Q: What is the target?

A: Oxidized purine nucleoside triphosphate hydrolase, an enzyme that breaks down damaged nucleotides.

Q: Here is the target sequence: MSEDDRTTFVPVCVMLVRRADDHVLLGEKLTGFGAGQVVAPGGHLEPGETALEAAVRETHEETGLTVADVEWRAALTFEFPTRPAWNLAVQVFSTSTYAGELTATSELDPWWCPVTELPLERMWDDDRYWLARVLSGERLRGRFVYGTDNTTVAAADLNPA

And the starting 64-residue minibinder: RRMTREELKELLREILEKYPDADDDAEAFYDFQDEVYDRLKERGQTFTLPEIMSALNEVLDEAE

Predicted starting complex, target first:
């Protein structure tokens, strides 16, 4: 019975950059887990990095934007019972303070998306449970369990943080 | 024209030979996904993540 791998959650960050006219920065993910989906900027934490540091770094690397005045928004876990090595612990941040020019990169093809037109059918299934609520100002804590297809949420437990 | 589901499964089998640990190592899975996306893009193919995962689950379940 392996004791090393099955309870490990891969730490991940997400950054929701908000523009004043109710747009959020999204992009088509070009590499890594979930390539081909629409996501917000984010990625794995590097050794010794906090989730906030990772969110700032990933936003710059993937979009060209430098961000400040970042707020924590959510802690979400995602379990894949048939593939436990894929389990994720995600911290979500947001900001409206940014500088620089939006630049497509090798990792993400970003654009400003109206918050009333979120392309949920092109995003991971969990986003339909939490994304709009976080964008409306909520802080959340959640646990998601994916079904055996590894693409559809089978269980969600989402609470105010 | 769009690849058939069997053609997609054959492509996934090819790529899995490079990444045999993709179903139980997160970094291997990330590398596998990168190559799947690149290979489909080269062929002008667009599949949804559910379509790819459904095909992958079948390929992984075939091992006996």
């Amino acid at each position: 019975m392996s004791e090393d791998d099955r309870t490990t959650f891969v730490p991940v960050c997400v950054m929701l950059v908000r523009r004043a006219d109710d747009h959020v920065l999204l992009g088509e993910k070009l590499t890594g887990f979930g390539a081909g989906q629409v996501v917000a900027p984010g990625g794995h934490l590097e050794p010794g990095e906090t989730a906030l540091e990772a969110a700032v770094r990933e936003t710059h690397e993937e979009t060209g934007l430098t961000v400040a005045d970042v707020e924590w928004r959510a802690a979400l876990t995602f379990e894949f019972p048939t593939r436990p090595a894929w389990n994720l612990a995600v911290q979500v941040f947001s900001t409206s303070t940014y500088a620089g020019e939006l630049t497509a990169t090798s990792e993400l093809d970003p654009w400003w998306c109206p918050v009333t037109e979120l392309p949920l059918e092109r995003m991971w299934d969990d986003d339909r449970y939490w994304l709009a609520r976080v964008l409306s100002g909520e802080r959340l804590r959640g646990r998601f369990v994916y079904g055996t297809d590894n693409t559809t949420v089978a269980a969600a437990d989402l609470n105010p943080a | 024209r769009r690849m058939t589901r069997e053609e997609l499964k054959e492509l996934l089998r090819e790529i899995l030979e490079k990444y045999p640990d993709a179903d139980d190592d997160a970094e291997a899975f990330y590398d596998f996904q990168d190559e799947v996306y690149d290979r489909l893009k080269e062929r002008g193919q667009t599949f949804t993540l559910p379509e790819i995962m459904s095909a992958l689950n079948e390929v992984l379940d075939e091992a006996e």

Where do they meet?

A: The site includes the target's L30–A35 loop, strand residues V10, Q37, H44 and L88, the T82–W86 stretch, W124 and the T148–T151 loop. The binder faces it mainly with helices 2 and 3. All structures and binding effects here are computed, not measured.

Q: The first step mutates binder helix 2, where F29 rests on target W86 and Y30 hydrogen-bonds to target H44. Verdict on F29I with Y30E?

A: Neutral, as predicted. No reliable pose emerges, so it is unclear how the binder copes without these rings. The start remains the parent sequence.

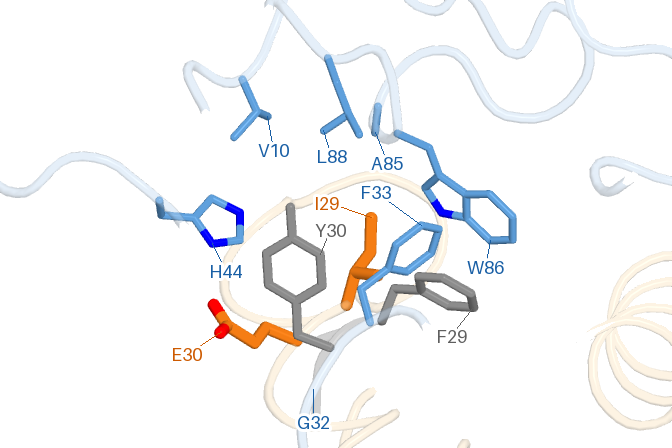
F29I and Y30E near target H44 and W86, with old side chains gray, new ones orange and target residues blue. The close-ups each come from a single predicted structure, whose polar contacts are dashed; the text goes by what most predictions agree on, which may be fewer bonds.

Q: Binder Y30 lies against target H44, while terminal E64 has no steady partner. Should I expect Y30F with E64R to leave binding intact, or change it?

A: Change it, for the better, in the prediction, and both carry forward. F30 packs against target V10 and H44, while R64 finds no lasting contact. Binder D23 gains a salt bridge to target R83, and binder N57 loses its bond to target T148. Phenylalanine may suit the nonpolar V10, but neither mutation is tested alone.

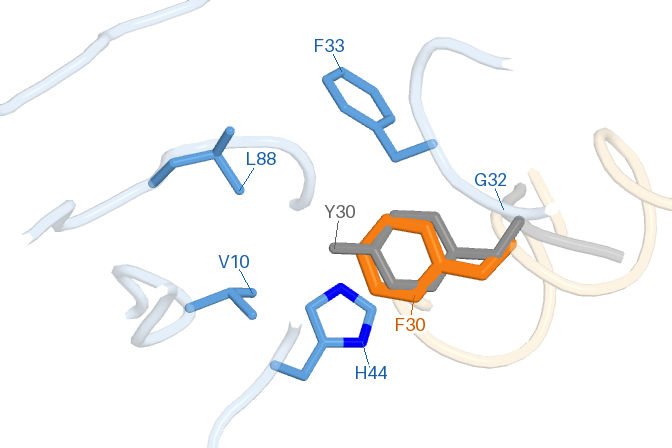
Y30F near target V10, F33, H44 and L88.

Q: Binder L60, in helix 3, leans on target R83 and W86. If L60G were made, would binding suffer?

A: Yes, predicted binding would suffer badly, with no dependable pose. Glycine removes the packing side chain and probably loosens the helix.

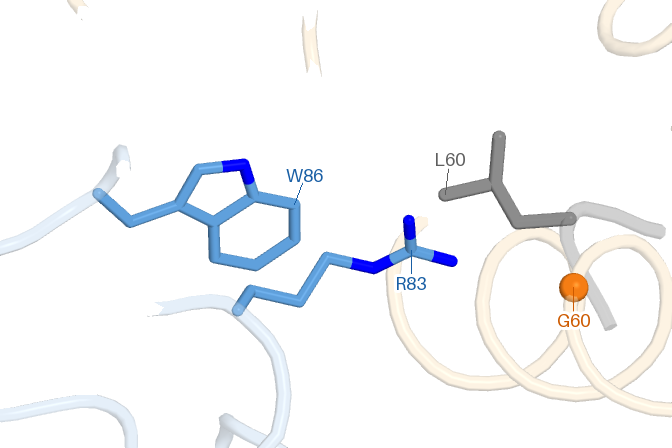
L60G beside target R83 and W86.

Q: Binder loop residue D23 pairs with target R83, F29 packs against target F33 and W86, and N57, in helix 3, hydrogen-bonds to target D149 and N150. Would you keep the D23E, F29L, N57D variant or drop it?

A: Drop it; modelled binding falls sharply and the pose is uncertain. Aspartate cannot donate hydrogen bonds as asparagine does, and target D149 may repel it, though the other mutations could contribute.

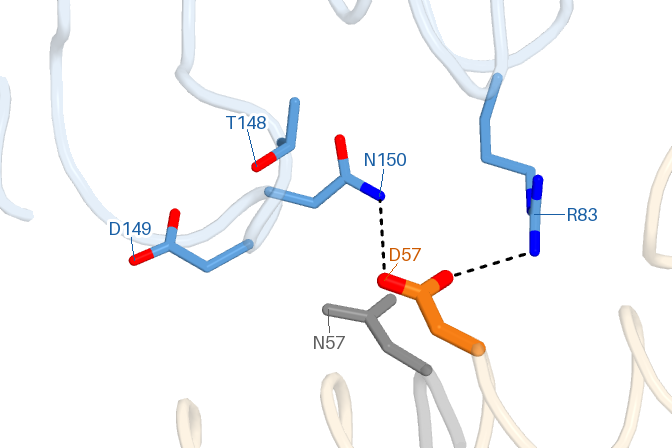
N57D near target R83, D149 and N150.

Q: Binder D23 and F29 have those same partners, and D38, in helix 2, has no steady one. Tell me whether D23E, F29Y and D38E leave binding better or worse than the parent sequence.

A: Neither; predicted binding looks about equal, and the parent sequence stays. E23 retains the salt bridge to target R83, and Y29 still meets target W86, though not F33. E38 stays unengaged. Preserving charge and ring probably preserves the essentials.

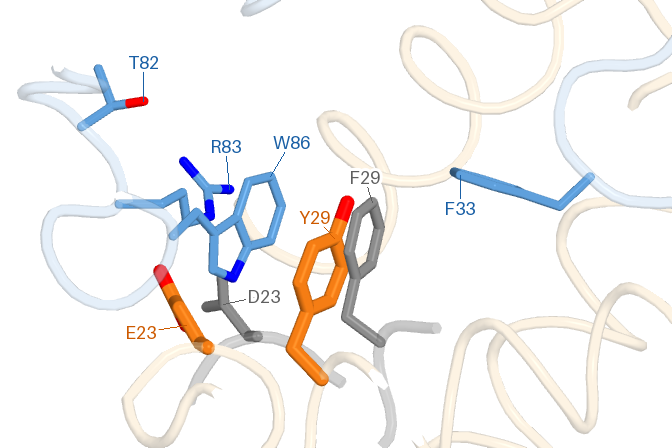
D23E and F29Y near target F33, R83 and W86.

Q: Binder L56, in helix 3, only grazes target W86. Verdict on L56V?

A: Beneficial, by a large predicted margin, and it joins the parent sequence. V56 has no steady target contact, but binder N57 gains hydrogen bonds to target R83, and binder R64 reaches the target T82 backbone. Binder D23 loses its packing on R83. The smaller side chain may let helix 3 settle more favorably.

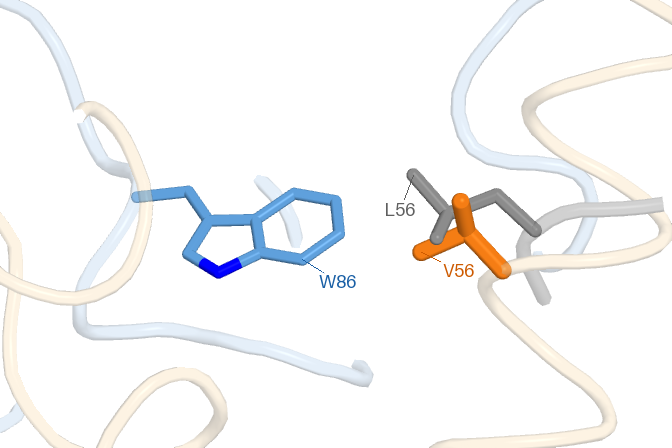
L56V near target W86.

Q: Binder D23 pairs with target R83, A26 in helix 2 brushes target V10 and A85, and L49 in helix 3 packs against target Q37, W124 and T151. Should I expect D23E, A26G and L49Y to leave binding intact, or change it?

A: Change it, for the better, computationally, and all three carry forward. E23 adds packing to its salt bridge, G26 makes a backbone hydrogen bond with target A85, and Y49 keeps leucine's partners. Binder F30 gains target L88, while binder M53 loses target F33 and N57 loses its backbone bond to target R83. Glycine may allow a closer approach, but the credit cannot be divided.

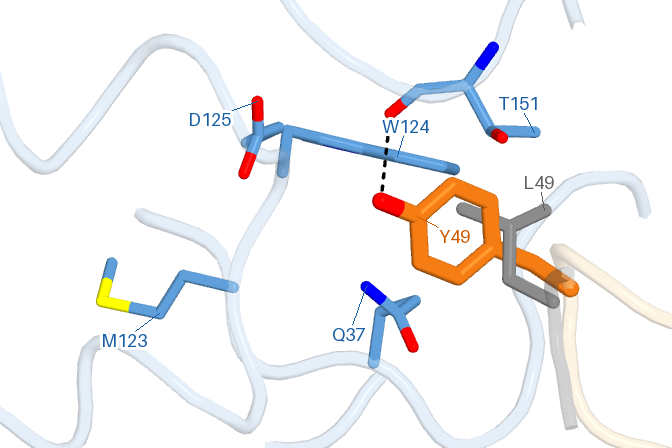
L49Y beside target Q37, W124 and T151.

Q: Binder F29 contacts target F33 and W86, D38 now bonds to the target G32 backbone, and M53, in helix 3, lies against target W86, N150 and T151. If F29L, D38P and M53D were made, would binding suffer?

A: Yes, predicted binding would suffer greatly, and no convincing pose appears. Losing a ring, putting proline in a helix and pressing a charge against tryptophan are all plausible causes.

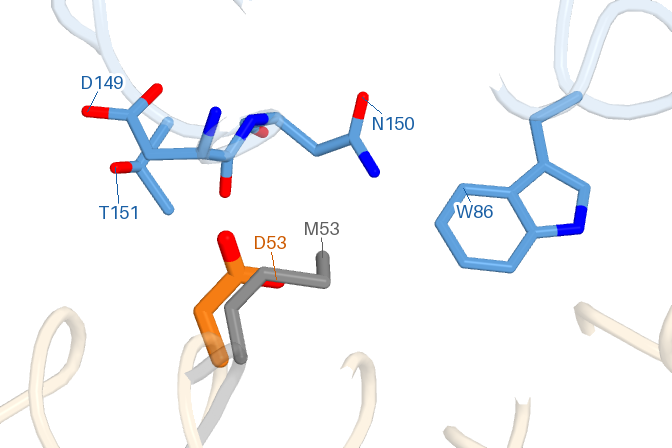
M53D, laid onto the earlier design's pose, near target W86, N150 and T151.

Q: Binder Y37, in helix 2, lies along target G32, F33, G34 and A35. Would you keep the Y37W variant or drop it?

A: Drop it; computed binding is far worse, without a trustworthy pose. This glycine-rich loop may fit tyrosine closely and accommodate the larger ring poorly.

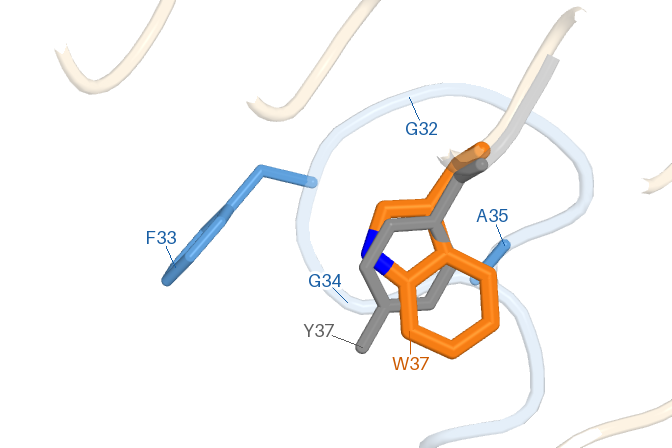
Y37W against target G32 through A35.

Q: Binder V56 sits at the fringe of target W86. Tell me whether V56L leaves binding better or worse than the parent sequence.

A: Worse, by a wide predicted margin. L56 still only skims W86. Binder P50 gains contact with target T151, but binder N57 loses its hydrogen bond to target R83. This mirrors L56V, suggesting that position 56 acts indirectly, through the helix's placement.

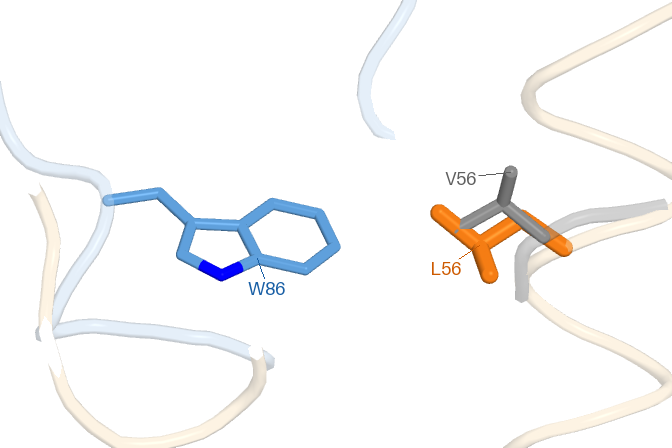
V56L near target W86.

Q: Binder loop residue D24 brushes target A85, Y37 covers target G32–A35, and V56 grazes target W86. Verdict on D24T, Y37W and V56L?

A: Detrimental, strongly so in the prediction. T24 lightly touches target D5 and A85, W37 loses target G34, and L56 packs against target W86. Y37W and V56L are each unfavorable alone, so they probably account for the decline.

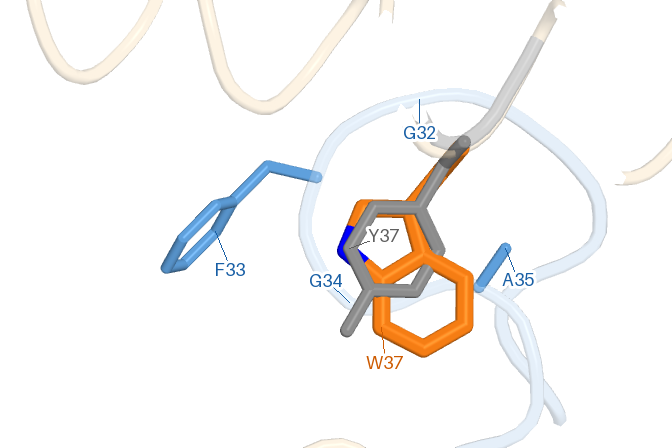
Y37W beside target G32, F33, G34 and A35.

Q: Binder F30 nests among target V10, F33, H44 and L88. Y49 contacts target Q37, W124 and T151, and N57 bonds to target R83, D149 and N150. Should I expect F30I, Y49A and N57D to leave binding intact, or change it?

A: Change it, much for the worse, as modelled, with the pose unresolved. Packing probably shrinks in two places while hydrogen bonding is disturbed, but the effects cannot be separated.

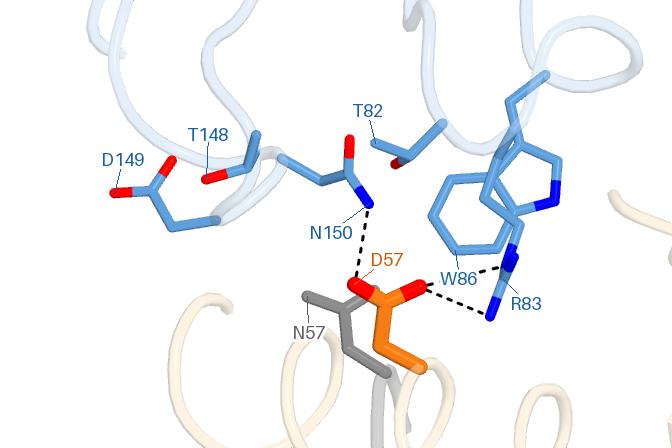
N57D near target R83, D149 and N150.

Q: Binder Y49 and N57 have those same partners, and D61, in helix 3, forms a salt bridge with target R83. If Y49R, N57R and D61Q were made, would binding suffer?

A: Yes, predicted binding would suffer severely, and no pose is credible. Adding positive charge near R83 while removing its acidic partner may be costly, as may losing the Y49 ring.

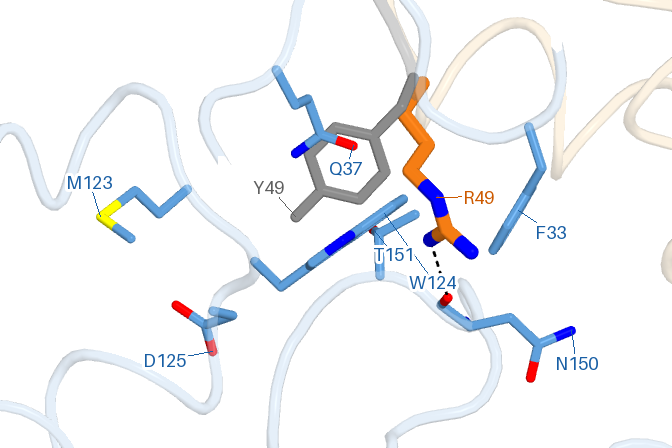
Y49R near target Q37, W124 and T151.

Q: Binder Y37 covers target G32–A35, and D38 bonds to the G32 backbone. Would you keep the Y37W, D38E variant or drop it?

A: Drop it; expected binding is far poorer. W37 touches only target A35 and G36, and E38 has no steady partner. Tryptophan again seems to fit this loop badly.

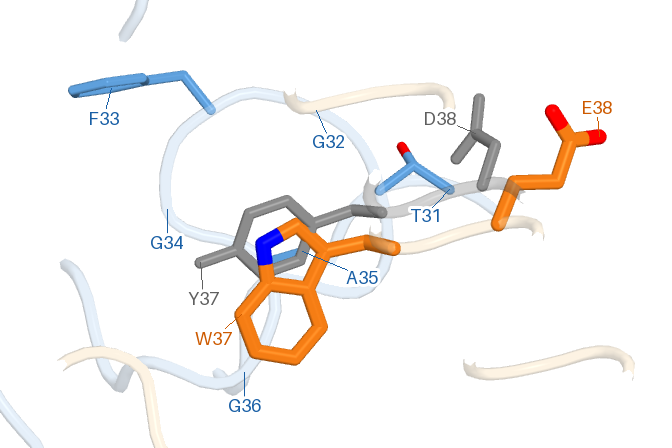
Y37W and D38E along target T31 through G36.

Q: In binder helix 2, E27 skims target V10 and H44, F30 contacts those plus target F33 and L88, and K41 bonds to the target L30 backbone. Tell me whether E27D, F30M and K41R leave binding better or worse than the parent sequence.

A: Worse, in the prediction. D27 loses contact, M30 retains only target F33 and H44, and R41 merely brushes target L30–G32. Both thinner packing and the lost hydrogen bond may matter.

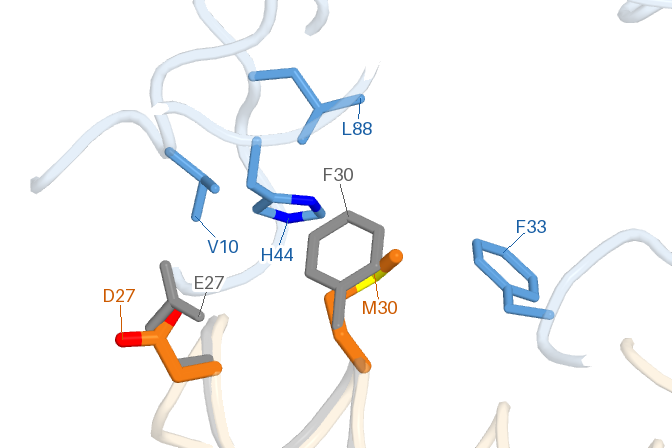
F30M and E27D near target V10, F33, H44 and L88.

Q: Binder F30 occupies that patch, D34 in helix 2 touches target G32 and bonds to the target F33 backbone, and N57 links target R83, D149 and N150. Verdict on F30L, D34N and N57T?

A: Detrimental, with a large predicted loss and no firm pose. Leucine may underfill the patch and threonine may be too short for asparagine's bonds, but no mutation is isolated.

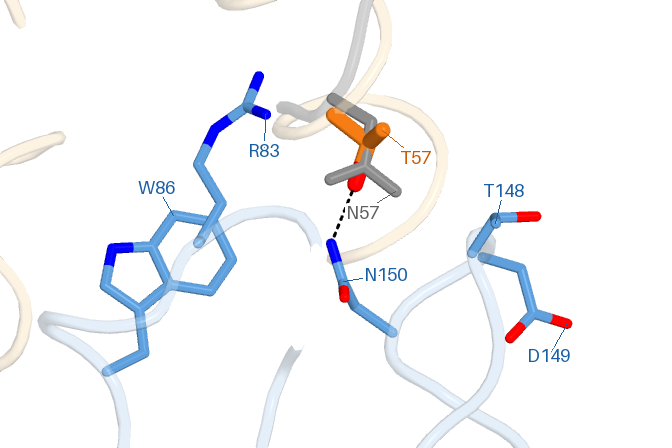
N57T near target R83, D149 and N150.

Q: Binder F30 packs against target V10, F33, H44 and L88. Should I expect F30W to leave binding intact, or change it?

A: Change it, greatly for the worse, by prediction. W30 keeps the same partners, while binder N57 bonds to target R83 through its backbone instead of its side chain. The bulkier ring may shift the binder, though the contacts hardly explain so large a loss.

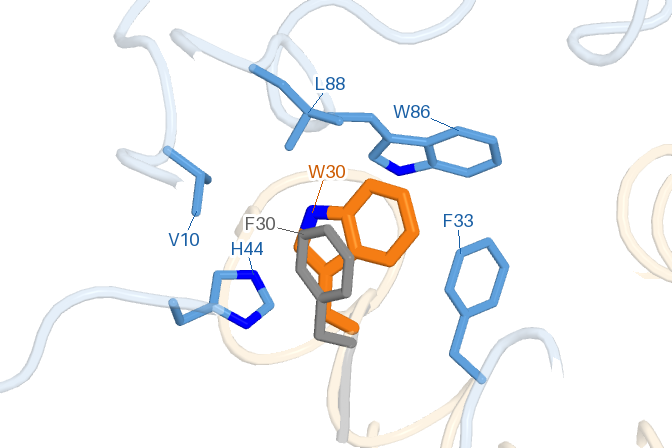
F30W among target V10, F33, H44 and L88.

Q: Which design comes out best?

A: The one carrying D23E, A26G, Y30F, L49Y, L56V and E64R, with a confidently modelled interface and far better predicted binding than the start.

Its sequence is: RRMTREELKELLREILEKYPDAEDDGEAFFDFQDEVYDRLKERGQTFTYPEIMSAVNEVLDEAR

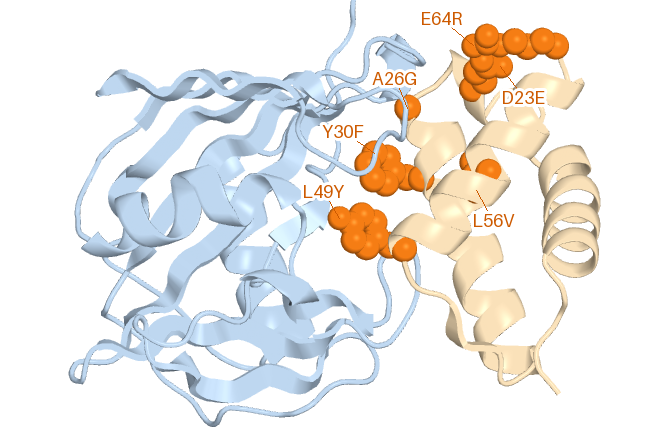
The final complex, with the target pale blue, the binder pale orange and side chains that differ from the start as orange spheres.

Q: What does this target want from a binder?

A: The predictions favor closely fitted rings: binder F30 against target V10, F33, H44 and L88, and binder Y37 along the target's glycine-rich loop, where binder D34, D38 and K41 bond to the backbone. Around target W86 they favor binder L60 for packing and valine over leucine at 56.

With less certainty, since these change only in combinations, they favor an aromatic at binder position 29, glycine at 26, tyrosine at 49, methionine at 53, asparagine at 57 for hydrogen bonding, and acids at 23 and 61 for target R83. The clearest things to avoid in the binder are tryptophan at 30 or 37, leucine at 56 and glycine at 60.